# Nanobody design against a gene transfer agent family protein

Target, a gene transfer agent family protein from unclassified Hyphomicrobiales: MTGNIPLFESRTLRFDTAVIALLEETHDASICELASKMTSNNYSSRLVTDIITCALVGGGLSLNEASDLMAERIETADFRSLAALAARLVHPLLFRSTNCA

Starting nanobody (both chains numbered sequentially): QVQLVETGGGLVQAGGSLRLSCAASGNIDNIVYYGWYRQAPGKQRELVAAIDDEGRIAYADSVQGRFTISRDNAKNAVYLQMNSLTPEDTAVYFCNALDVDEDDDDYGALYWGQGTQVTVSS

Predicted starting complex, target first:
Amino acid sequence: MTGNIPLFESRTLRFDTAVIALLEETHDASICELASKMTSNNYSSRLVTDIITCALVGGGLSLNEASDLMAERIETADFRSLAALAARLVHPLLFRSTNCA
Amino acid sequence: QVQLVETGGGLVQAGGSLRLSCAASGNIDNIVYYGWYRQAPGKQRELVAAIDDEGRIAYADSVQGRFTISRDNAKNAVYLQMNSLTPEDTAVYFCNALDVDEDDDDYGALYWGQGTQVTVSS
Repeated sequence: MTGNIPLFESRTLRFDTAVIALLEETHDASICELASKMTSNNYSSRLVTDIITCALVGGGLSLNEASDLMAERIETADFRSLAALAARLVHPLLFRSTNCA
Repeated sequence: QVQLVETGGGLVQAGGSLRLSCAASGNIDNIVYYGWYRQAPGKQRELVAAIDDEGRIAYADSVQGRFTISRDNAKNAVYLQMNSLTPEDTAVYFCNALDVDEDDDDYGALYWGQGTQVTVSS
């Protein structure tokens, strides 16, 4: 098992308004709904990889760079660890309002 | 390792109240998030309420105003006060916790309790 990828540790992983809008459009759901899916184990592999990819873009990579890095890391990473990272990244977004619908 | 144990479930009539408790034990110093979730038969598990390490709280729309999440750090416990219950609230309720160990190479871990049944009769 490999649960941690050093390259992610050296990168800023963050969300801004643009990547949140992209996630919402791509998955036809609010970011609050997507965050709740991650924290409730109701996720697909696509949701996991899209969240991390968008966090890389929010942190400074181009979409092409983030997508290429994620494609490479999917081949070697323990997917449960990637899902845990995605949950870690999005859980603060549950609290953007008092209601998460 | 984190262990979560839910208690407080049971049978209650519509309009009634229940208080669920989630006791956390083990290596709990790095928990950044607790949540209550529920799963009704044939449905996916859904968020009910969550509280983070800064005291921010979120509720599902279906429970807003009726349910209250709180925590007691001295007892390492998280609570869900459920008022004005309806049969639609019938489900198994789960507590979870997100652990982030910043000193490890791990991305984190999501721990779950075993669940407690809440049944609301009409």

All structures and binding outcomes here were estimated by computation, and none was measured.

## Candidate 1

The binder received p.Tyr59Met in CDR2 and p.Leu98Thr in CDR3. Tyr59 had grazed target Thr98, while Leu98 had packed against target Arg88 and His91. Predicted affinity came out far behind the reference, the best design so far and here the starting nanobody. No reliable pose emerged. Shortening Leu98 may have removed useful nonpolar contact, but neither mutation was tested alone.

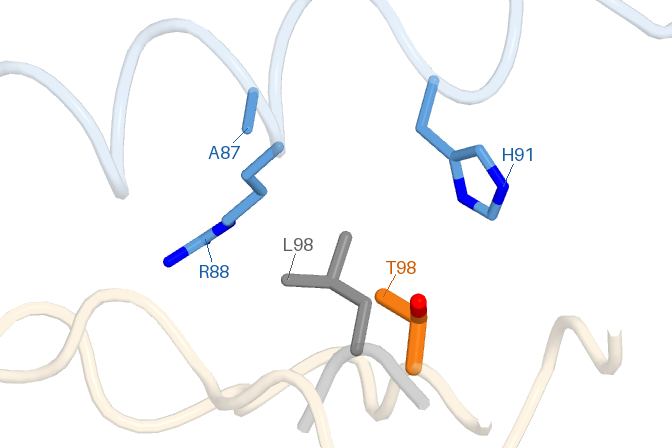
The p.Leu98Thr site near target Ala87, Arg88 and His91, with the old side chain gray, the new one orange and target residues blue. In every panel, a dashed line is a polar contact in that particular model; the text counts only contacts that most of the models share.

## Candidate 2

In CDR2, p.Ala50Lys replaced a small side chain resting against target Phe95. The variant was flagged as probably much looser than the reference. It had no dependable pose, perhaps because a long, charged lysine could not fit beside the aromatic ring.

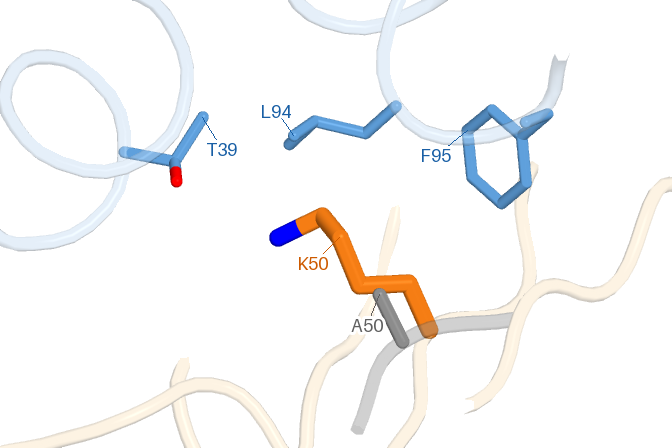
The p.Ala50Lys site with target Thr39, Leu94 and Phe95.

## Candidate 3

The CDR1 mutation p.Tyr33Leu changed a residue lying against target Thr39, His91, Leu94 and Phe95. In the model, it made the binder stickier toward the target, and the candidate became the reference. Leucine kept the same partners, although binder Ala50 lost touch with Phe95. A compact aliphatic group may have suited this largely nonpolar patch better than a bulky phenol.

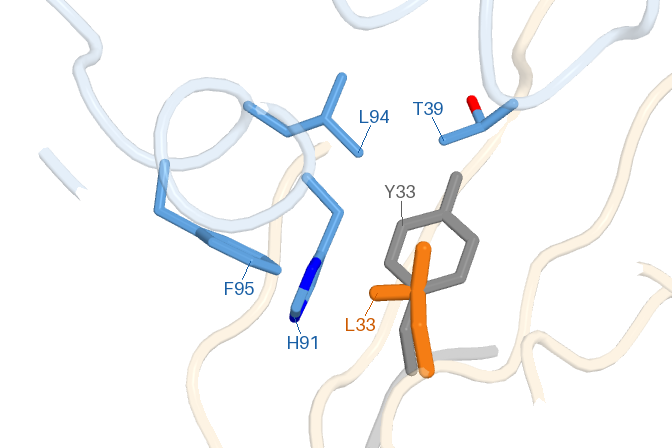
The p.Tyr33Leu site with target Thr39, His91, Leu94 and Phe95.

## Candidate 4

This candidate combined p.Ile57Thr in CDR2 with p.Gly108Ala and p.Leu110Met in CDR3. Ile57 and Gly108 had only brushed target Phe95 and Ala84, respectively, and Leu110 had packed against target Thr39. With these mutations, the binder was predicted to bind more avidly, and all were carried forward.

Thr57 and Met110 kept their predecessors' contacts, while Ala108 settled against target Ala84 and Arg88. The backbone of binder Asp104 gained a hydrogen bond to Arg88, and binder Asp106 packed against target Leu7 and bonded to its backbone. Binder Tyr107 left target Ser81 and Leu85. The added methyl at 108 may have helped reseat the loop, though no mutation could be credited individually.

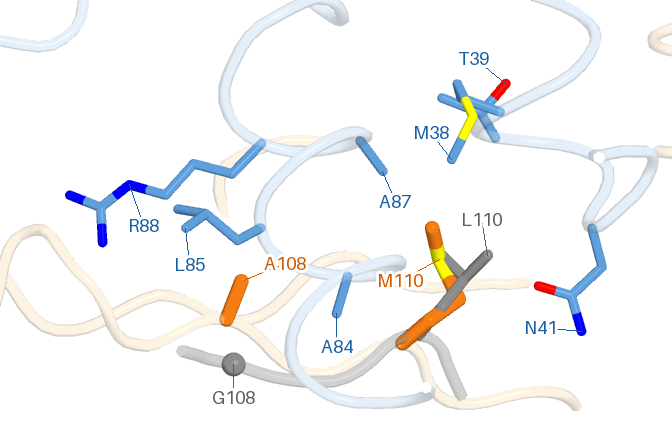
The p.Leu110Met and p.Gly108Ala sites with target Thr39, Ala84, Arg88 and neighbors.

## Candidate 5

The mutation p.Asp104Glu lengthened a CDR3 residue whose backbone hydrogen-bonded to target Arg88. It appeared to impair predicted binding severely, and no convincing pose was found. The contacts did not explain this, since glutamate retains both the charge and the backbone groups.

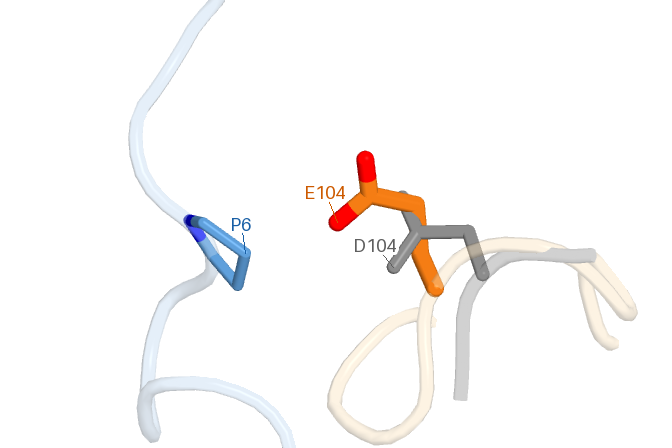
The p.Asp104Glu variant laid onto the earlier design's pose, near target Pro6.

## Candidate 6

In CDR1, p.Val32Leu enlarged a side chain touching target His91. Computed affinity fell well behind the reference. Leu32 still reached His91, but binder Leu98 no longer did, and binder Gln44 lost contact with target Asn42. The extra bulk may have displaced Leu98 from the histidine.

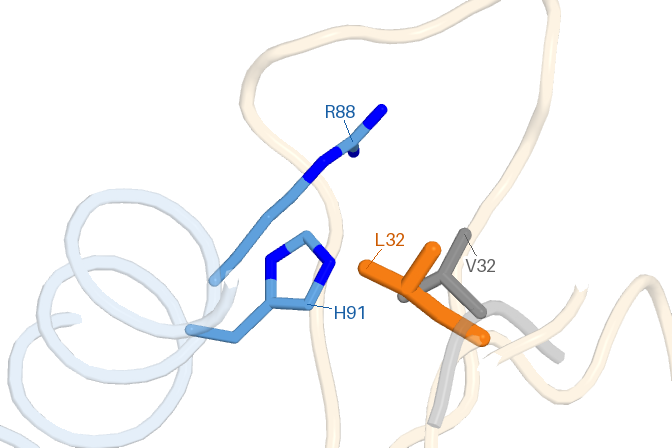
The p.Val32Leu site with target Arg88 and His91.

## Candidate 7

Here p.Arg56Asn in CDR2 accompanied p.Leu98Ile and p.Asp105Tyr in CDR3. Arg56 had leaned on target Phe95, and Leu98 on target Arg88 and His91. Asp105 had held Arg88 through a salt bridge and a backbone hydrogen bond. The combination was flagged as probably far looser than the reference. It yielded no trustworthy pose, and the shorter residue at 56, altered branching at 98 or lost charge at 105 could each have contributed.

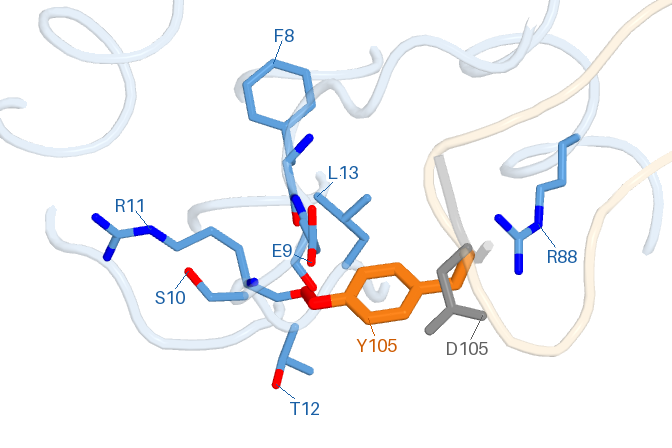
The p.Asp105Tyr site with target Phe8 through Leu13 and Arg88.

## Candidate 8

The CDR1 mutation p.Asp29Ser removed a charge from a residue with no lasting target contact. The modelled binder was about as sticky as before, and the reference was kept. Ser29 also made no stable contact, which probably explained the tolerance. Binder Gln44 lost target Asn42 again, suggesting that this contact mattered little.

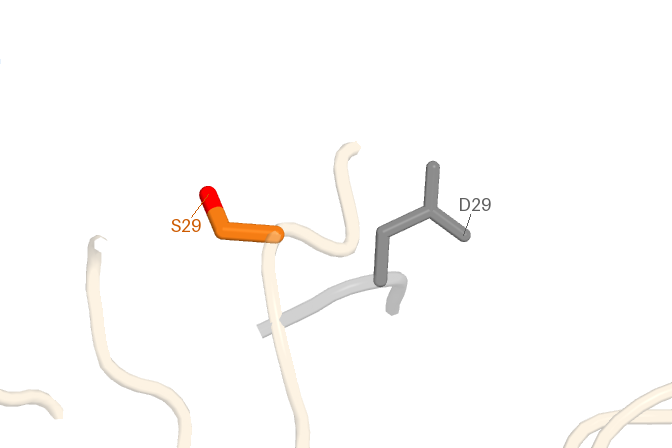
The p.Asp29Ser site, with the old binder laid onto the new pose and no target residue close enough to draw.

## Candidate 9

CDR3 received p.Leu98Asn and p.Asp105Glu. Leu98 had packed against target Arg88 and His91, and Asp105 had paired with the same arginine. With both mutations, the binder was expected to bind much less avidly. No pose could be assigned confidently. A polar amide in place of leucine was a plausible cause, although the longer acid may also have disturbed the loop.

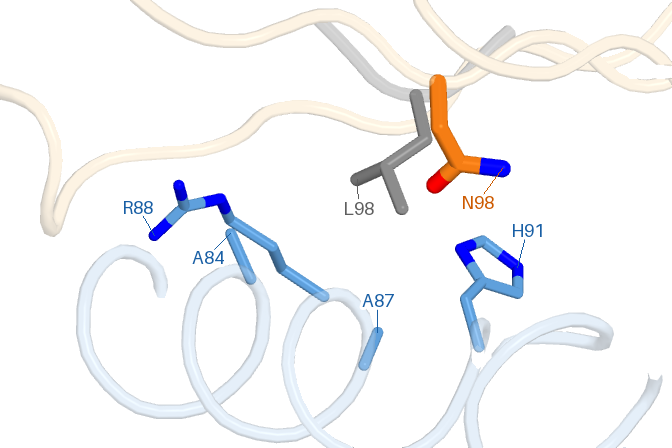
The p.Leu98Asn site with target Ala84, Ala87, Arg88 and His91.

## Candidate 10

At the base of CDR3, p.Asn96Ser shortened a residue hydrogen-bonded to the backbone of target Thr39. It appeared to weaken predicted binding greatly. Ser96 made no persistent contact, and a new hydrogen bond from binder Gln44 to target Asn42 did not compensate. Serine was probably too short to reach the backbone as the amide had.

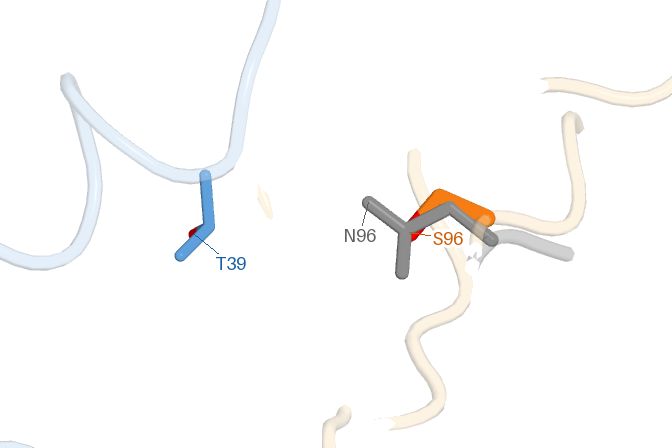
The p.Asn96Ser site with target Thr39.

## Candidate 11

The CDR3 mutations p.Leu98Phe and p.Asp101Ala replaced the leucine against target Arg88 and His91 and an aspartate that skimmed Arg88. Estimated affinity came out far below the reference, without a credible pose. A rigid ring may have fitted poorly against the target helix, but removing an acid near Arg88 could also have hurt.

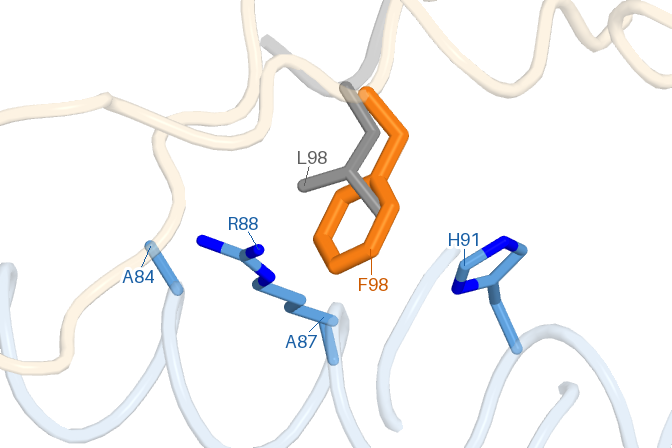
The p.Leu98Phe variant laid onto the earlier design's pose, near target Ala84, Ala87, Arg88 and His91.

## Candidate 12

On its own, p.Leu98His put an imidazole where leucine had met target Arg88 and His91. The prediction flagged it as probably much looser than the reference, and the pose was unresolved. This showed that replacing Leu98 could suffice for a large predicted loss. Together with the earlier variants, it suggested a need for both leucine's shape and its nonpolar character.

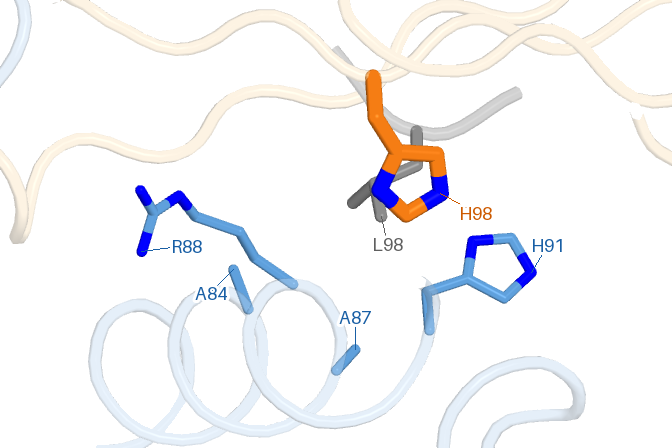
The p.Leu98His site with target Ala84, Ala87, Arg88 and His91.

## Candidate 13

This candidate paired p.Ala58Lys in CDR2 with p.Asp105Pro in CDR3. Ala58 had packed against target Leu94 and Phe95, while Asp105 had made its salt bridge and backbone hydrogen bond to target Arg88. The pair made the modelled binder stickier, and this became the reference.

Lys58 lay against Phe95 and reached target Cys100. Pro105 only grazed target Leu13, Leu85 and Arg88, so the salt bridge was dispensable in this setting. Lysine's long aliphatic stem may have added packing, or proline may have stiffened the loop; their effects were not separated.

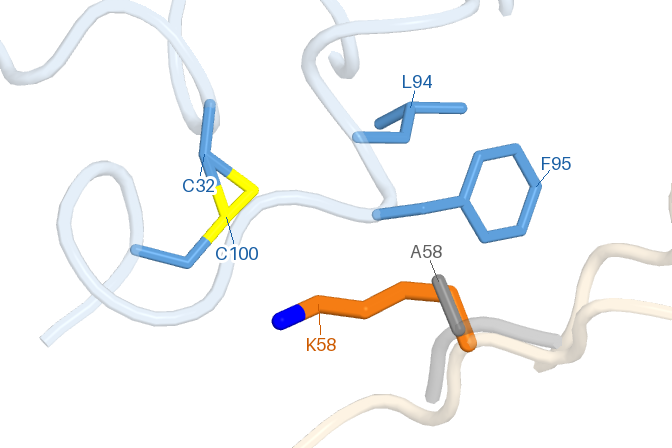
The p.Ala58Lys site with target Cys32, Leu94, Phe95 and Cys100.

## Candidate 14

The mutations were p.Arg56Val and p.Lys58Val in CDR2 and p.Asp106Asn in CDR3. Both basic residues had touched target Phe95, and Lys58 also Cys100. Asp106 had packed against target Phe8 and hydrogen-bonded to its backbone. With these changes, the binder was predicted to bind far less avidly than the reference.

The valines kept Phe95, but Cys100 was lost. Asn106 bonded instead to the backbone of target Glu9 and packed against target Leu13 and Leu85. Binder Asp104 gained target Pro6, while binder Leu98 left target Ala87 and binder Asp101 lost its backbone bond to target Arg88. Shorter CDR2 side chains and a shifted CDR3 were both possible causes.

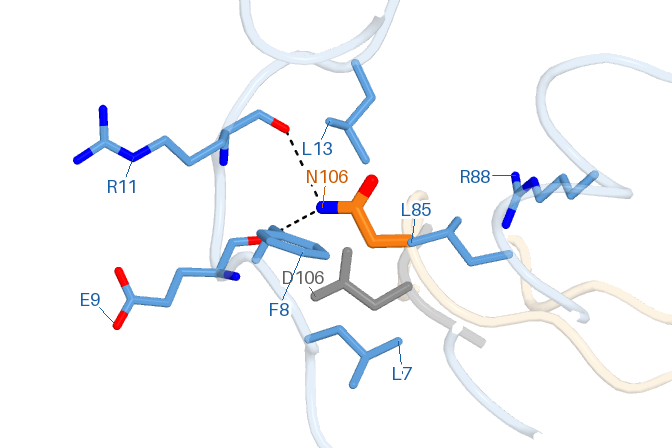
The p.Asp106Asn site with target Phe8, Glu9, Leu13, Leu85 and neighbors.

## Candidate 15

Here p.Arg56Lys joined p.Asp104Ser and p.Asp106Tyr. Arg56 had rested on target Phe95, Asp104's backbone had bonded to target Arg88, and Asp106 had engaged target Phe8. The set appeared to impair computed binding heavily, leaving no reliable pose. Removing acids from a loop near Arg88 may have contributed, as may tyrosine's bulk or the change at 56.

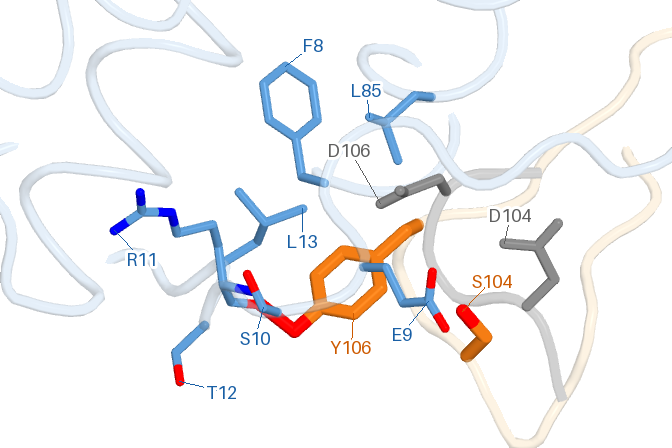
The p.Asp106Tyr and p.Asp104Ser sites with target Phe8 through Leu13 and Leu85.

## Candidate 16

This candidate carried p.Arg56Lys, p.Pro105Ser and p.Asp106Asn. Arg56 had contacted target Phe95, Pro105 had brushed target Leu13, Leu85 and Arg88, and Asp106 had bonded to the backbone of target Phe8. Predicted affinity came out far behind the reference.

Lys56 sat near the like charge of target Arg96, which formed salt bridges with binder Asp52 and Glu54. Ser105's backbone bonded to Arg88, and Asn106 packed against target Pro6 and Phe8 while bonding to the backbone of target Glu9. Binder Asn96 and Asp101 lost their hydrogen bonds to target Thr39 and Arg88, respectively. Those losses and the repulsion may have outweighed the gains.

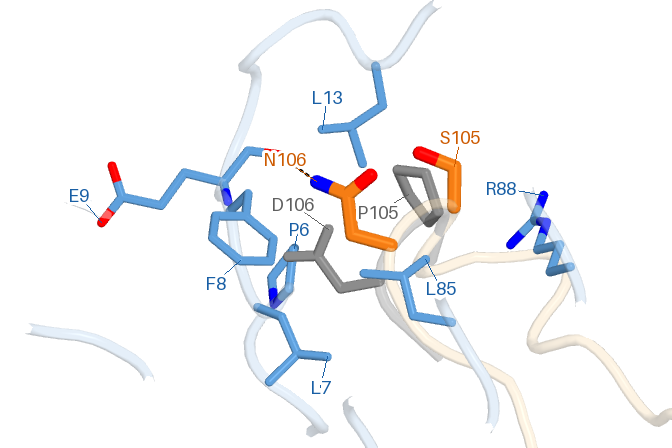
The p.Asp106Asn and p.Pro105Ser sites with target Pro6, Phe8, Glu9, Arg88 and neighbors.

## Overall result

Candidate 13 was the best design, with a confidently modelled interface and far better predicted binding than the start. It carried p.Tyr33Leu, p.Ile57Thr, p.Ala58Lys, p.Asp105Pro, p.Gly108Ala and p.Leu110Met.

Final sequence: QVQLVETGGGLVQAGGSLRLSCAASGNIDNIVLYGWYRQAPGKQRELVAAIDDEGRTKYADSVQGRFTISRDNAKNAVYLQMNSLTPEDTAVYFCNALDVDEDDPDYAAMYWGQGTQVTVSS

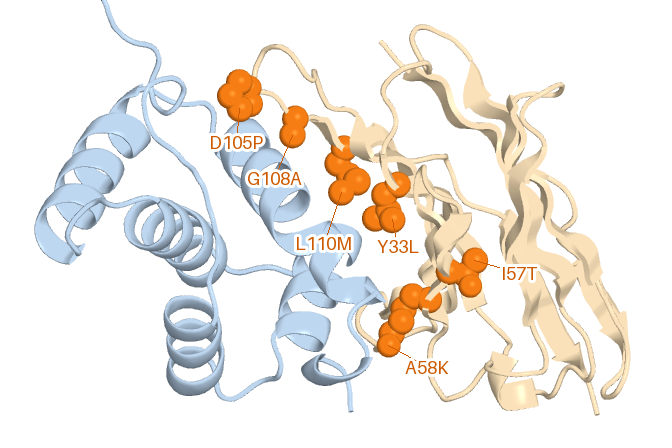
The final complex, with the target pale blue, the binder pale orange and side chains differing from the start as orange spheres.

## What the predictions favored

Around target His91 and Phe95, the predictions favored closely fitting aliphatic binder residues: Val32, Leu33 and Leu98. The long side chains of binder Arg56 and Lys58 also covered Phe95, though neither was tested alone.

Target Thr39 was held by hydrogen bonds from binder Asn96 and framework Tyr37, with packing from Met110. Binder Trp112 covered target Ser40 and Asn41 nearby. Target Arg88 met the backbones of binder Asp101, Asp104 and Tyr107 and packed against Val100 and Ala108, while binder Asp106 engaged target Phe8.

The predictions argued against lysine at binder position 50, leucine at 32, serine at 96 and even the conservative glutamate at 104. Every candidate that replaced Leu98, Arg56 or Asp106 was predicted to bind much worse, although only Leu98 was changed in isolation.